Reshaping a nanobody against a DUF2171 protein

The surface this nanobody covers is built mostly from beta strands and is strongly acidic. Aspartates and glutamates are spread across it, with an exposed tyrosine, a leucine and an isoleucine among them. It belongs to a DUF2171 domain-containing protein from Actinomycetota, and the sequence here may be just one domain of that protein. Nothing was measured in the lab: every structure and binding effect below is a computed prediction.

The target: MTADPVSWLMIEPGWIVVDKNGKRVGKVKEVLGEREADIWDGLTVSGDYVPAEDVAEIVEGRITLSR

The starting nanobody: QVQLVETGGGLVQPGGSLRLSCTASGFTVYSARMRWVRQAPGKGLEWLSGIEARSDTTTYADSVKGRFTISRDNAKNTLYLQMNSLQPDDTAVYFCAALVFPDGSSYYSGPPKLYWGQGTQVTVSS

Predicted starting complex, target first:
């Protein structure tokens, strides 16, 4: 599957989150940030906070963490 | 009860330096994800720099990297922005903002909330 990277602004609840090895971590519950200023704080995933810095890749429907 | 108050703005000549302060109440600055953002006349908000919660990890926008330094003093519960080599294009209202987590812990009992200060004016002019 070849998917183009997308902006954090496209992330929606329900997208799949995987770790750096491709193992499923959970699903996006909430996208945290300030859209007007294009400031992304990260995500909540199954109740845990995932900082934007821990995200290595965003493609439609799937987010890959750097750890 | 959360409050952020920016101070330290003013008029400075090109090439000059200024240190902005953001004093927090209602939470500890060490426990929040904090940032500096500015708004130039007639422009939108521009993120400048951030510092991670419970970490010394800092990040900078390319436009200010090498000239601006974010830091905090936990004893004074204050966030700083040291600004060097200021130019007329740096003229703006500078805001401090904090993403504050419930109870200030890694335990997540609700979404974190974003708080803004009222801003401090920086004017760079000869």
């Amino acid at each position: 599957m070849t998917a183009d990277p997308v902006s954090w602004l496209m992330i929606e609840p329900g997208w799949i989150v995987v770790d750096k090895n491709g193992k499923r971590v959970g699903k996006v519950k909430e996208v945290l940030g300030e859209r007007e200023a294009d400031i992304w704080d990260g995500l909540t995933v199954s109740g845990d906070y995932v900082p934007a810095e821990d995200v290595a890749e965003i493609v439609e429907g799937r987010i890959t963490l750097s750890r | 009860q959360v409050q952020l108050v920016e101070t330290g703005g003013g008029l400075v000549q090109p090439g000059g330096s200024l240190r902005l302060s953001c004093t927090a109440s209602g939470f500890t600055v060490y426990s929040a994800r904090m940032r500096w953002v500015r708004q130039a006349p007639g422009k939108g908000l521009e993120w400048l720099s951030g510092i991670e919660a419970r970490s010394d990890t800092t990040t900078y926008a390319d436009s200010v990297k090498g000239r601006f330094t974010i830091s905090r003093d936990n004893a004074k519960n204050t966030l700083y922005l040291q600004m060097n080599s200021l130019q007329p294009d740096d003229t703006a209202v500078y805001f401090c903002a904090a993403l504050v987590f419930p109870d200030g812990s890694s335990y997540y009992s609700g979404p974190p909330k974003l708080y803004w200060g009222q801003g401090t004016q920086v004017t760079v002019s000869s």

Residues are numbered sequentially along each chain, without an antibody numbering scheme. In the binder's first loop, CDR1, R33 forms salt bridges with target D41 and E53, and R35 also pairs with target D41. In CDR2, binder E52 sits near target E53. In CDR3, binder L99, F101 and P112 rest on target D41, Y49 and L32, respectively, while framework residues L45 and W47 cover target A37 and I39. Each round applies a few script-chosen changes to the working design, meaning the best one so far.

Q: Round 1 makes E52D and F101Y. Binder E52 presses against the like-charged target E53, and binder F101 lies on target Y49. What do a shorter acid and an added hydroxyl do?

A: The variant is predicted to bind more weakly, so the starting design stays. The calculation cannot place it reliably on the target, which leaves no contacts to show which change is responsible.

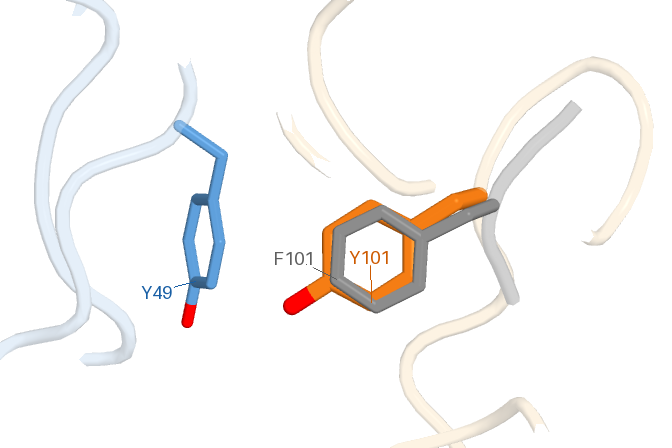
F101Y overlaid on the earlier pose beside target Y49, with the old side chain gray, the new one orange and the target blue. Only one of the repeated predictions is pictured each time, with dashes for its possible hydrogen bonds; the text goes by what most predictions agree on, which may be fewer bonds.

Q: Round 2 tries P111S and L114K in CDR3. The proline only grazes target E30, and the leucine grazes target E34. Do polar side chains make a difference here?

A: Predicted binding is about the same, and neither change is kept. Binder K114 forms a salt bridge with target E34 and a hydrogen bond to the backbone of target G33. Binder S111 brushes target T44 and G47, and the loop gains backbone hydrogen bonds to target G47 and Y49. These added contacts do not explain the level result.

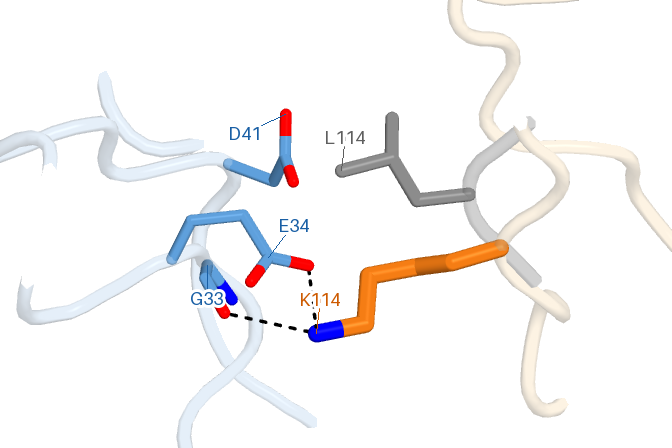
L114K with target G33, E34 and D41.

Q: Round 3 pairs S31N with P111S. Binder S31, in CDR1, has no lasting contact, and binder P111 still just reaches target E30. How does this pairing fare?

A: The calculation favors it, and both changes enter the working design. Binder N31 stays off the target, while S111 lightly touches target E30, T44 and G47. Nearby, binder Y108 gains a backbone hydrogen bond with target Y49 and settles against target P51, and binder L45 reaches target E36. Removing the rigid proline may let CDR3 lie along the target strand, though similar contacts brought no gain in round 2.

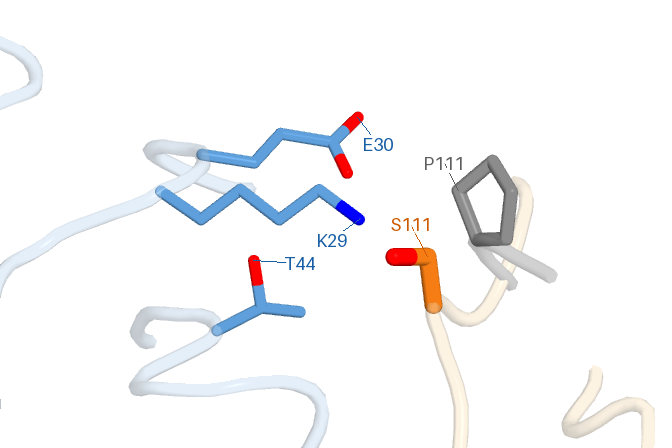
P111S with target K29, E30 and T44.

Q: Round 4 brings R35Y and T59H. Binder R35 leans on target I39 and pairs with target D41, while T59, in CDR2, makes no regular contact. What happens with two rings in their place?

A: Predicted binding is far weaker, with no dependable pose, and both changes are dropped. Removing a salt bridge to target D41 without supplying another positive charge may be the cost, but the two changes are not separated.

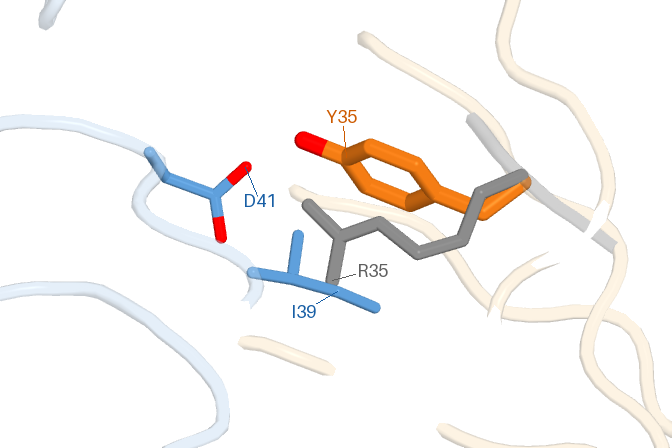
R35Y overlaid on the earlier pose, with target I39 and D41.

Q: Round 5 makes E52Q and R54G in CDR2. Binder E52 is close to the negative charge of target E53, and binder R54 has no settled partner. What comes of removing both charges?

A: This version is predicted to bind more tightly and becomes the working design. Binder Q52 just touches target E53, and binder G54 makes no lasting contact. Relief of repulsion between the acids is a plausible reason, although the glycine could also matter by altering the loop's shape.

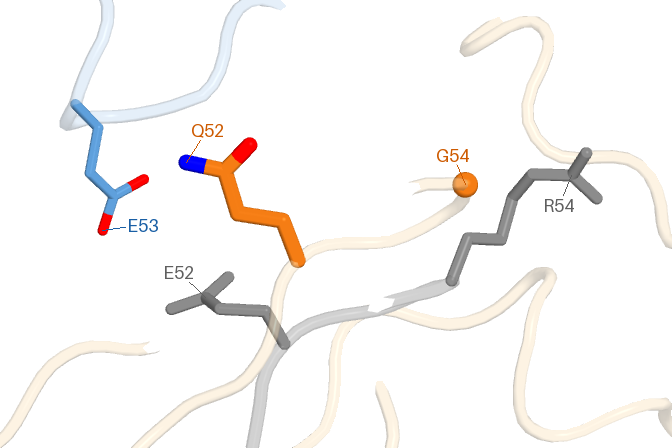
E52Q and R54G with target E53.

Q: Round 6 tries R33H and F101Y. Binder R33 bridges target D41 and E53 and hydrogen-bonds to target Y49, the ring that binder F101 rests on. Can histidine and tyrosine take these places?

A: The pair is strongly disfavored and is discarded, with no clear binding arrangement. Histidine is shorter than arginine and mostly neutral, so it probably cannot keep the salt bridges. F101Y, also present in round 1, may share the blame.

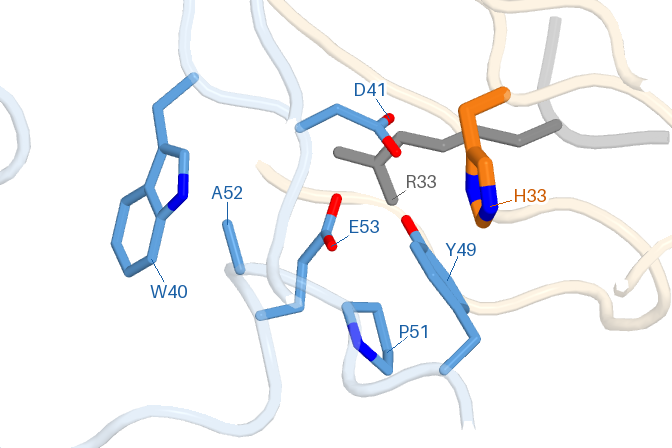
R33H with target W40, D41, Y49, P51, A52 and E53.

Q: Round 7 puts L99D and S109D into CDR3. The leucine lies against target D41 and Y49, and the serine skims target G47 and D48. How are two aspartates received?

A: The variant is predicted to bind far more weakly and is not kept. It has no trustworthy pose, but each new acid would sit near a target aspartate, making charge repulsion a likely cause, along with lost leucine packing.

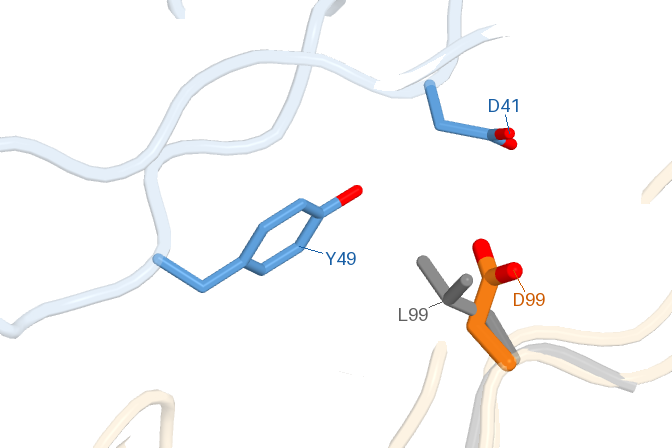
L99D overlaid on the earlier pose, with target D41 and Y49.

Q: Round 8 combines R35Y, Q52E and L114K. Binder R35 contacts target I39 and D41, Q52 grazes target E53, and L114 now rests on target E34. What do the three do together?

A: They are predicted to bind far more tightly, and all three carry forward. Binder K114 forms salt bridges with target E34 and D41, and binder Y35 hydrogen-bonds to that same aspartate. Binder R33 leaves target D41 and lies against target Y49, while the backbone of binder G110 bonds to target D48. The gain comes even with binder E52 back beside target E53.

Neither R35Y nor L114K improved the prediction in its earlier pairing. One reading is that they cooperate: lysine takes over the charge pairing with target D41, while tyrosine offers a hydrogen bond without a competing positive charge.

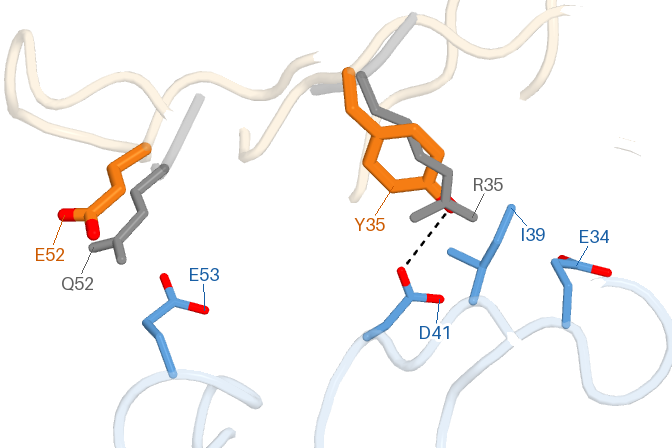
R35Y and Q52E with target E34, I39, D41 and E53.

Q: Round 9 makes R33K, T59H and S109N. Binder R33 engages target Y49 and E53, T59 has no regular partner, and S109 lightly meets target G47 and D48. Which way does the prediction move?

A: Toward tighter binding, so this becomes the working design. Binder K33 keeps the salt bridge to target E53 and lies across target Y49 and P51. Binder H59 now rests on target E53, N109 grazes target D48, and G110 adds a backbone hydrogen bond with target Y49. The broader coverage may explain the gain, though no single change can claim it.

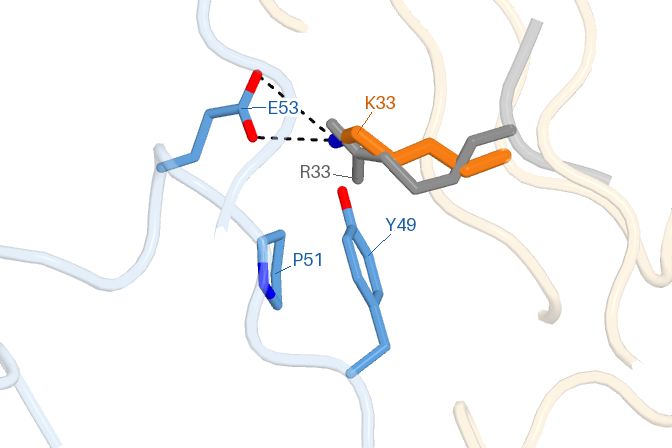
R33K with target Y49, P51 and E53.

Q: Round 10 tries E52S, Y108F and N109S. Binder E52 neighbors target E53, Y108 holds target Y49 and P51, and N109 skims target D48. What do three smaller side chains do?

A: The calculation disfavors them, and the working design stands. Binder S52 hydrogen-bonds to target E53, and F108 keeps the tyrosine's contacts. However, binder G110 loses its bonds to target D48 and Y49, and binder K33 trades its packing on target Y49 for hydrogen bonds. The loosened CDR3 backbone may outweigh the gains.

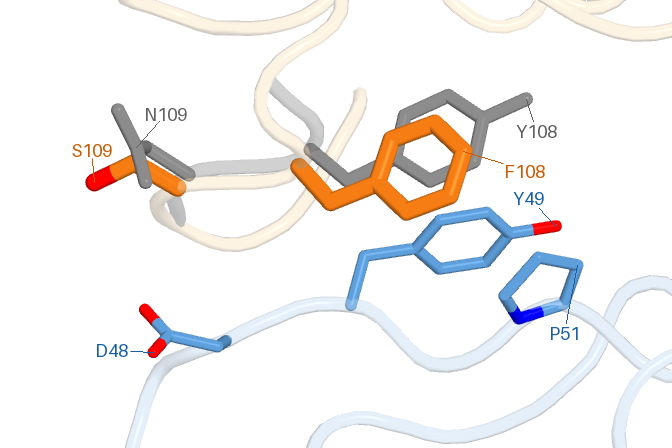
Y108F and N109S with target D48, Y49 and P51.

Q: Round 11 introduces Y35N, L99V and N109R. Binder Y35 hydrogen-bonds to target D41, L99 sits on target D41 and Y49, and N109 is just within reach of target D48. How does this set compare?

A: It is expected to bind much more weakly and is set aside. No reliable pose emerges. Asparagine and valine may be too short to reach target D41, and the long arginine may crowd the strand, even on an acidic surface.

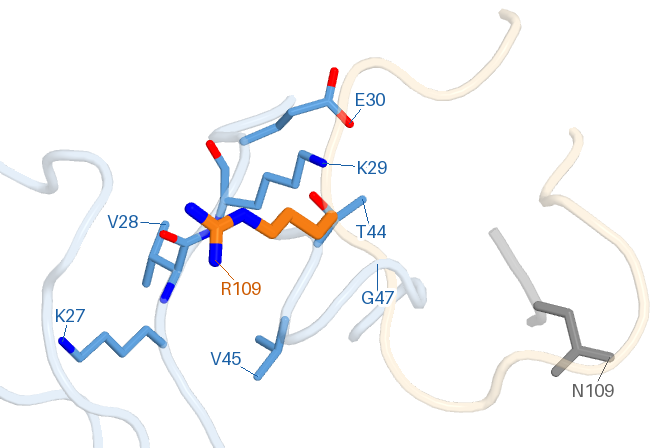
N109R overlaid on the earlier pose, with target residues including K29, E30, T44 and G47.

Q: Round 12 makes L99G and K114D. Binder L99 touches target D41 and Y49, and binder K114 pairs with target E34 and D41. What follows from removing one side chain and reversing the other's charge?

A: Modelled binding is far weaker, with no convincing placement, and neither change stays. An aspartate would probably repel both acids that the lysine holds, and glycine would leave a gap where the leucine fits.

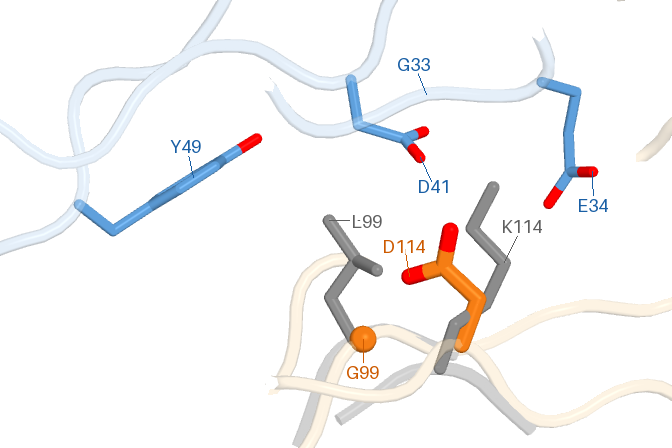
K114D and L99G overlaid on the earlier pose, with target G33, E34, D41 and Y49.

Q: Round 13 changes a stretch of CDR3 with S111M, P112D and K114N. The serine now hydrogen-bonds to target E30, the proline nestles against target L32 and Y49, and the lysine bridges target E34 and D41. What is the effect?

A: The calculation strongly disfavors the set, which is dropped. Without a firm pose the cause is uncertain, but the changes would remove a hydroxyl and a positive charge from beside target acids and put a charge against a nonpolar patch.

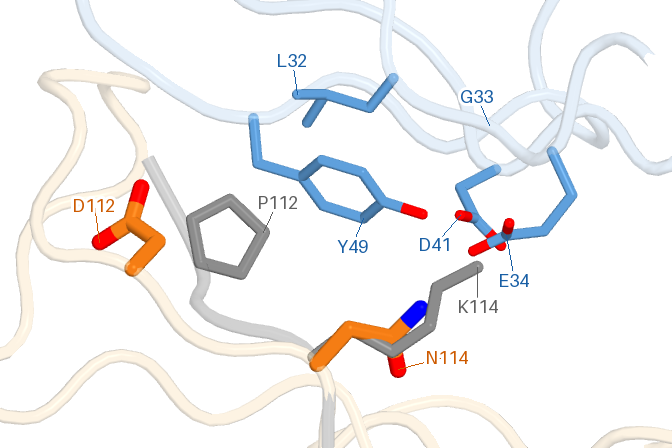
K114N and P112D overlaid on the earlier pose, with target L32, G33, E34, D41 and Y49.

Q: Round 14 tries Y35R, N109S and K114A. Binder Y35 and K114 share target D41, the lysine also holds target E34, and binder N109 grazes target D48. Can the positive charge move back to position 35?

A: The result is predicted to bind far more weakly, lacks a dependable pose and is not adopted. Early designs tolerated binder R35, but they also had L114 and R33. Alanine probably offers target E34 neither leucine's packing nor lysine's charge.

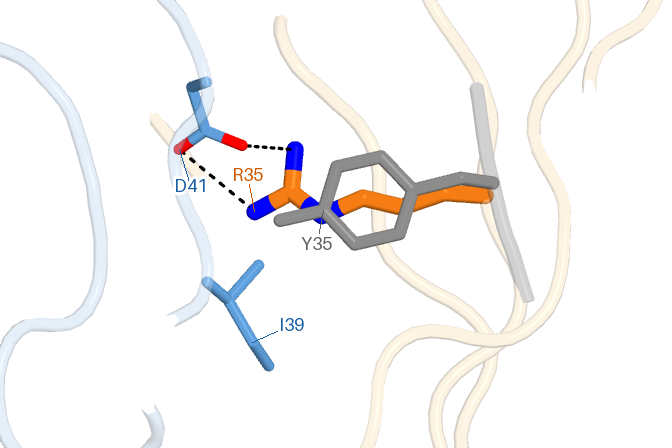
Y35R with target I39 and D41.

Q: Round 15 brings K33E, Y108H and G110I. Binder K33 pairs with target E53 and, like binder Y108, covers target Y49 and P51. The backbone of binder G110 bonds to target G47, D48 and Y49. How do the replacements fare?

A: They are heavily disfavored and left behind, and the variant cannot be placed with confidence. Glutamate would face the like charge of target E53, and a branched isoleucine may prevent the close backbone approach that glycine allows. The histidine's share is unknown.

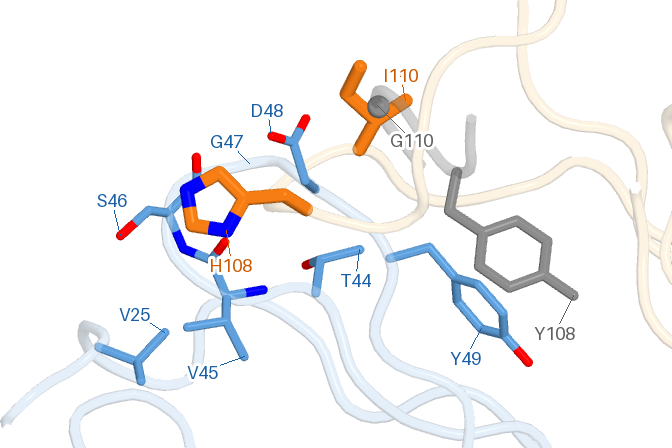
Y108H and G110I overlaid on the earlier pose, with target V25 and T44 through Y49.

Q: Round 16 replaces two binder tyrosines, with Y35W and Y108Q. The first hydrogen-bonds to target D41, and the second pairs its backbone with target Y49 while covering that residue and target P51. What do tryptophan and glutamine bring?

A: Far weaker predicted binding, so the tyrosines stay. Binder W35 touches target D41 without the hydrogen bond, and binder Q108 keeps only the packing on target Y49. Binder L99 also loses target D41, and S111 its bond to target E30. This suggests that simple contact cannot replace well-placed hydrogen bonds here.

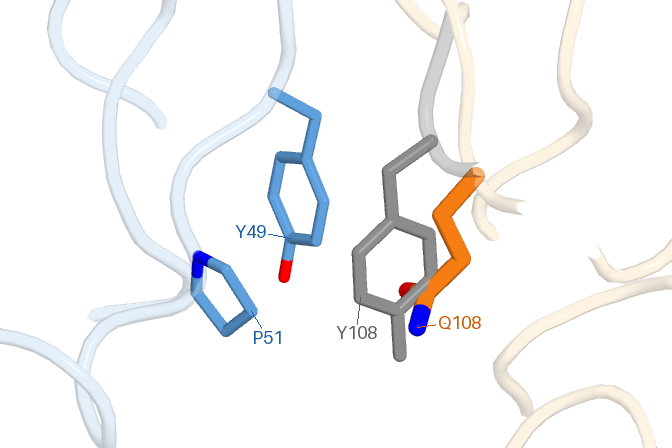
Y108Q with target Y49 and P51.

Q: Round 17 makes K33R, H59T and K113E. Binder K33 contacts target Y49, P51 and E53, H59 rests on target E53, and K113, in CDR3, has no steady partner. How do two reversions and a charge swap compare?

A: The variant is predicted to bind more weakly and is not kept. Binder R33 retains the salt bridge and hydrogen-bonds to target Y49 but misses target P51, while binder T59 and E113 make no lasting contact. Lost packing and a more negative binder could both contribute.

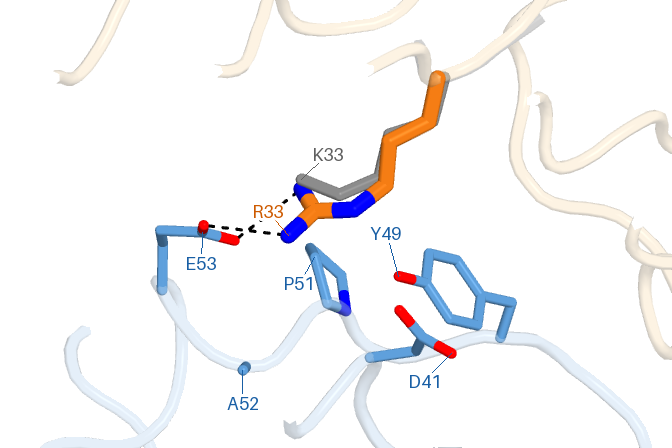
K33R with target D41, Y49, P51, A52 and E53.

Q: Round 18 pairs H59T with K114A. Binder H59 lies against target E53, and binder K114 bridges target E34 and D41. What happens when both shrink?

A: Computed binding is much weaker, no reliable pose is found, and the changes are rejected. H59T was part of a milder loss in round 17, so the missing lysine salt bridges are probably the larger cause.

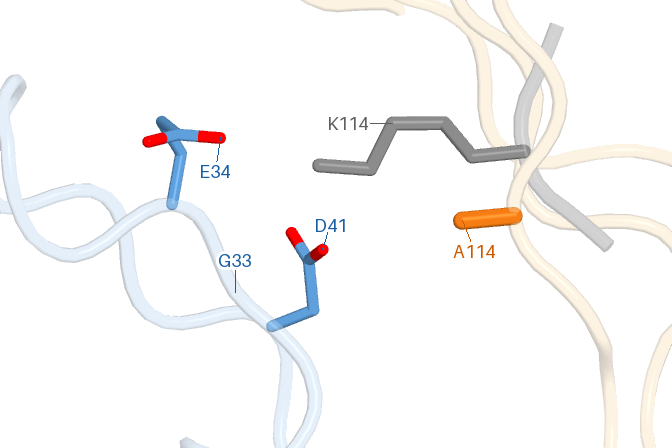
K114A with target G33, E34 and D41.

The best design overall comes from round 9. It carries S31N, R33K, R35Y, R54G, T59H, S109N, P111S and L114K, has a confidently modelled interface, and is predicted to bind far more tightly than the start.

Its sequence: QVQLVETGGGLVQPGGSLRLSCTASGFTVYNAKMYWVRQAPGKGLEWLSGIEAGSDTTHYADSVKGRFTISRDNAKNTLYLQMNSLQPDDTAVYFCAALVFPDGSSYYNGSPKKYWGQGTQVTVSS

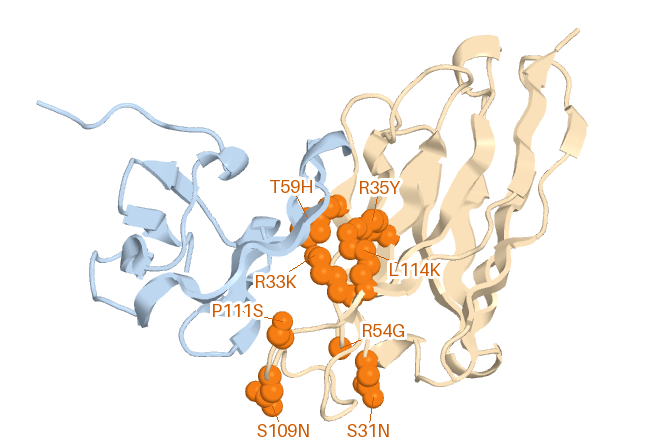
The final complex, with the target pale blue, the binder pale orange and side chains that differ from the start as orange spheres.

The predictions favor a binder that meets this target's acids with well-placed positive charges and hydrogen bond donors. That means lysine at binder position 114 between target E34 and D41, together with tyrosine at 35 bonding to target D41. It also means a long basic side chain at binder position 33 for target E53, with histidine at 59 alongside. Because changes always came in groups, these individual roles are inferences.

The predictions also favor a CDR3 that follows the target strand from G47 to Y49, using a tyrosine at binder position 108, glycine at 110 and serine at 111. Binder L99, F101 and P112 supply nonpolar packing around target Y49, and framework L45 and W47 cover target I39. They disfavor sets of changes that put acids at binder positions 33, 99, 109, 112 or 114, shrink L99, add a hydroxyl to F101, or take away K114. The acid at binder position 52 is tolerated beside target E53, so each charge is best judged with its neighbors.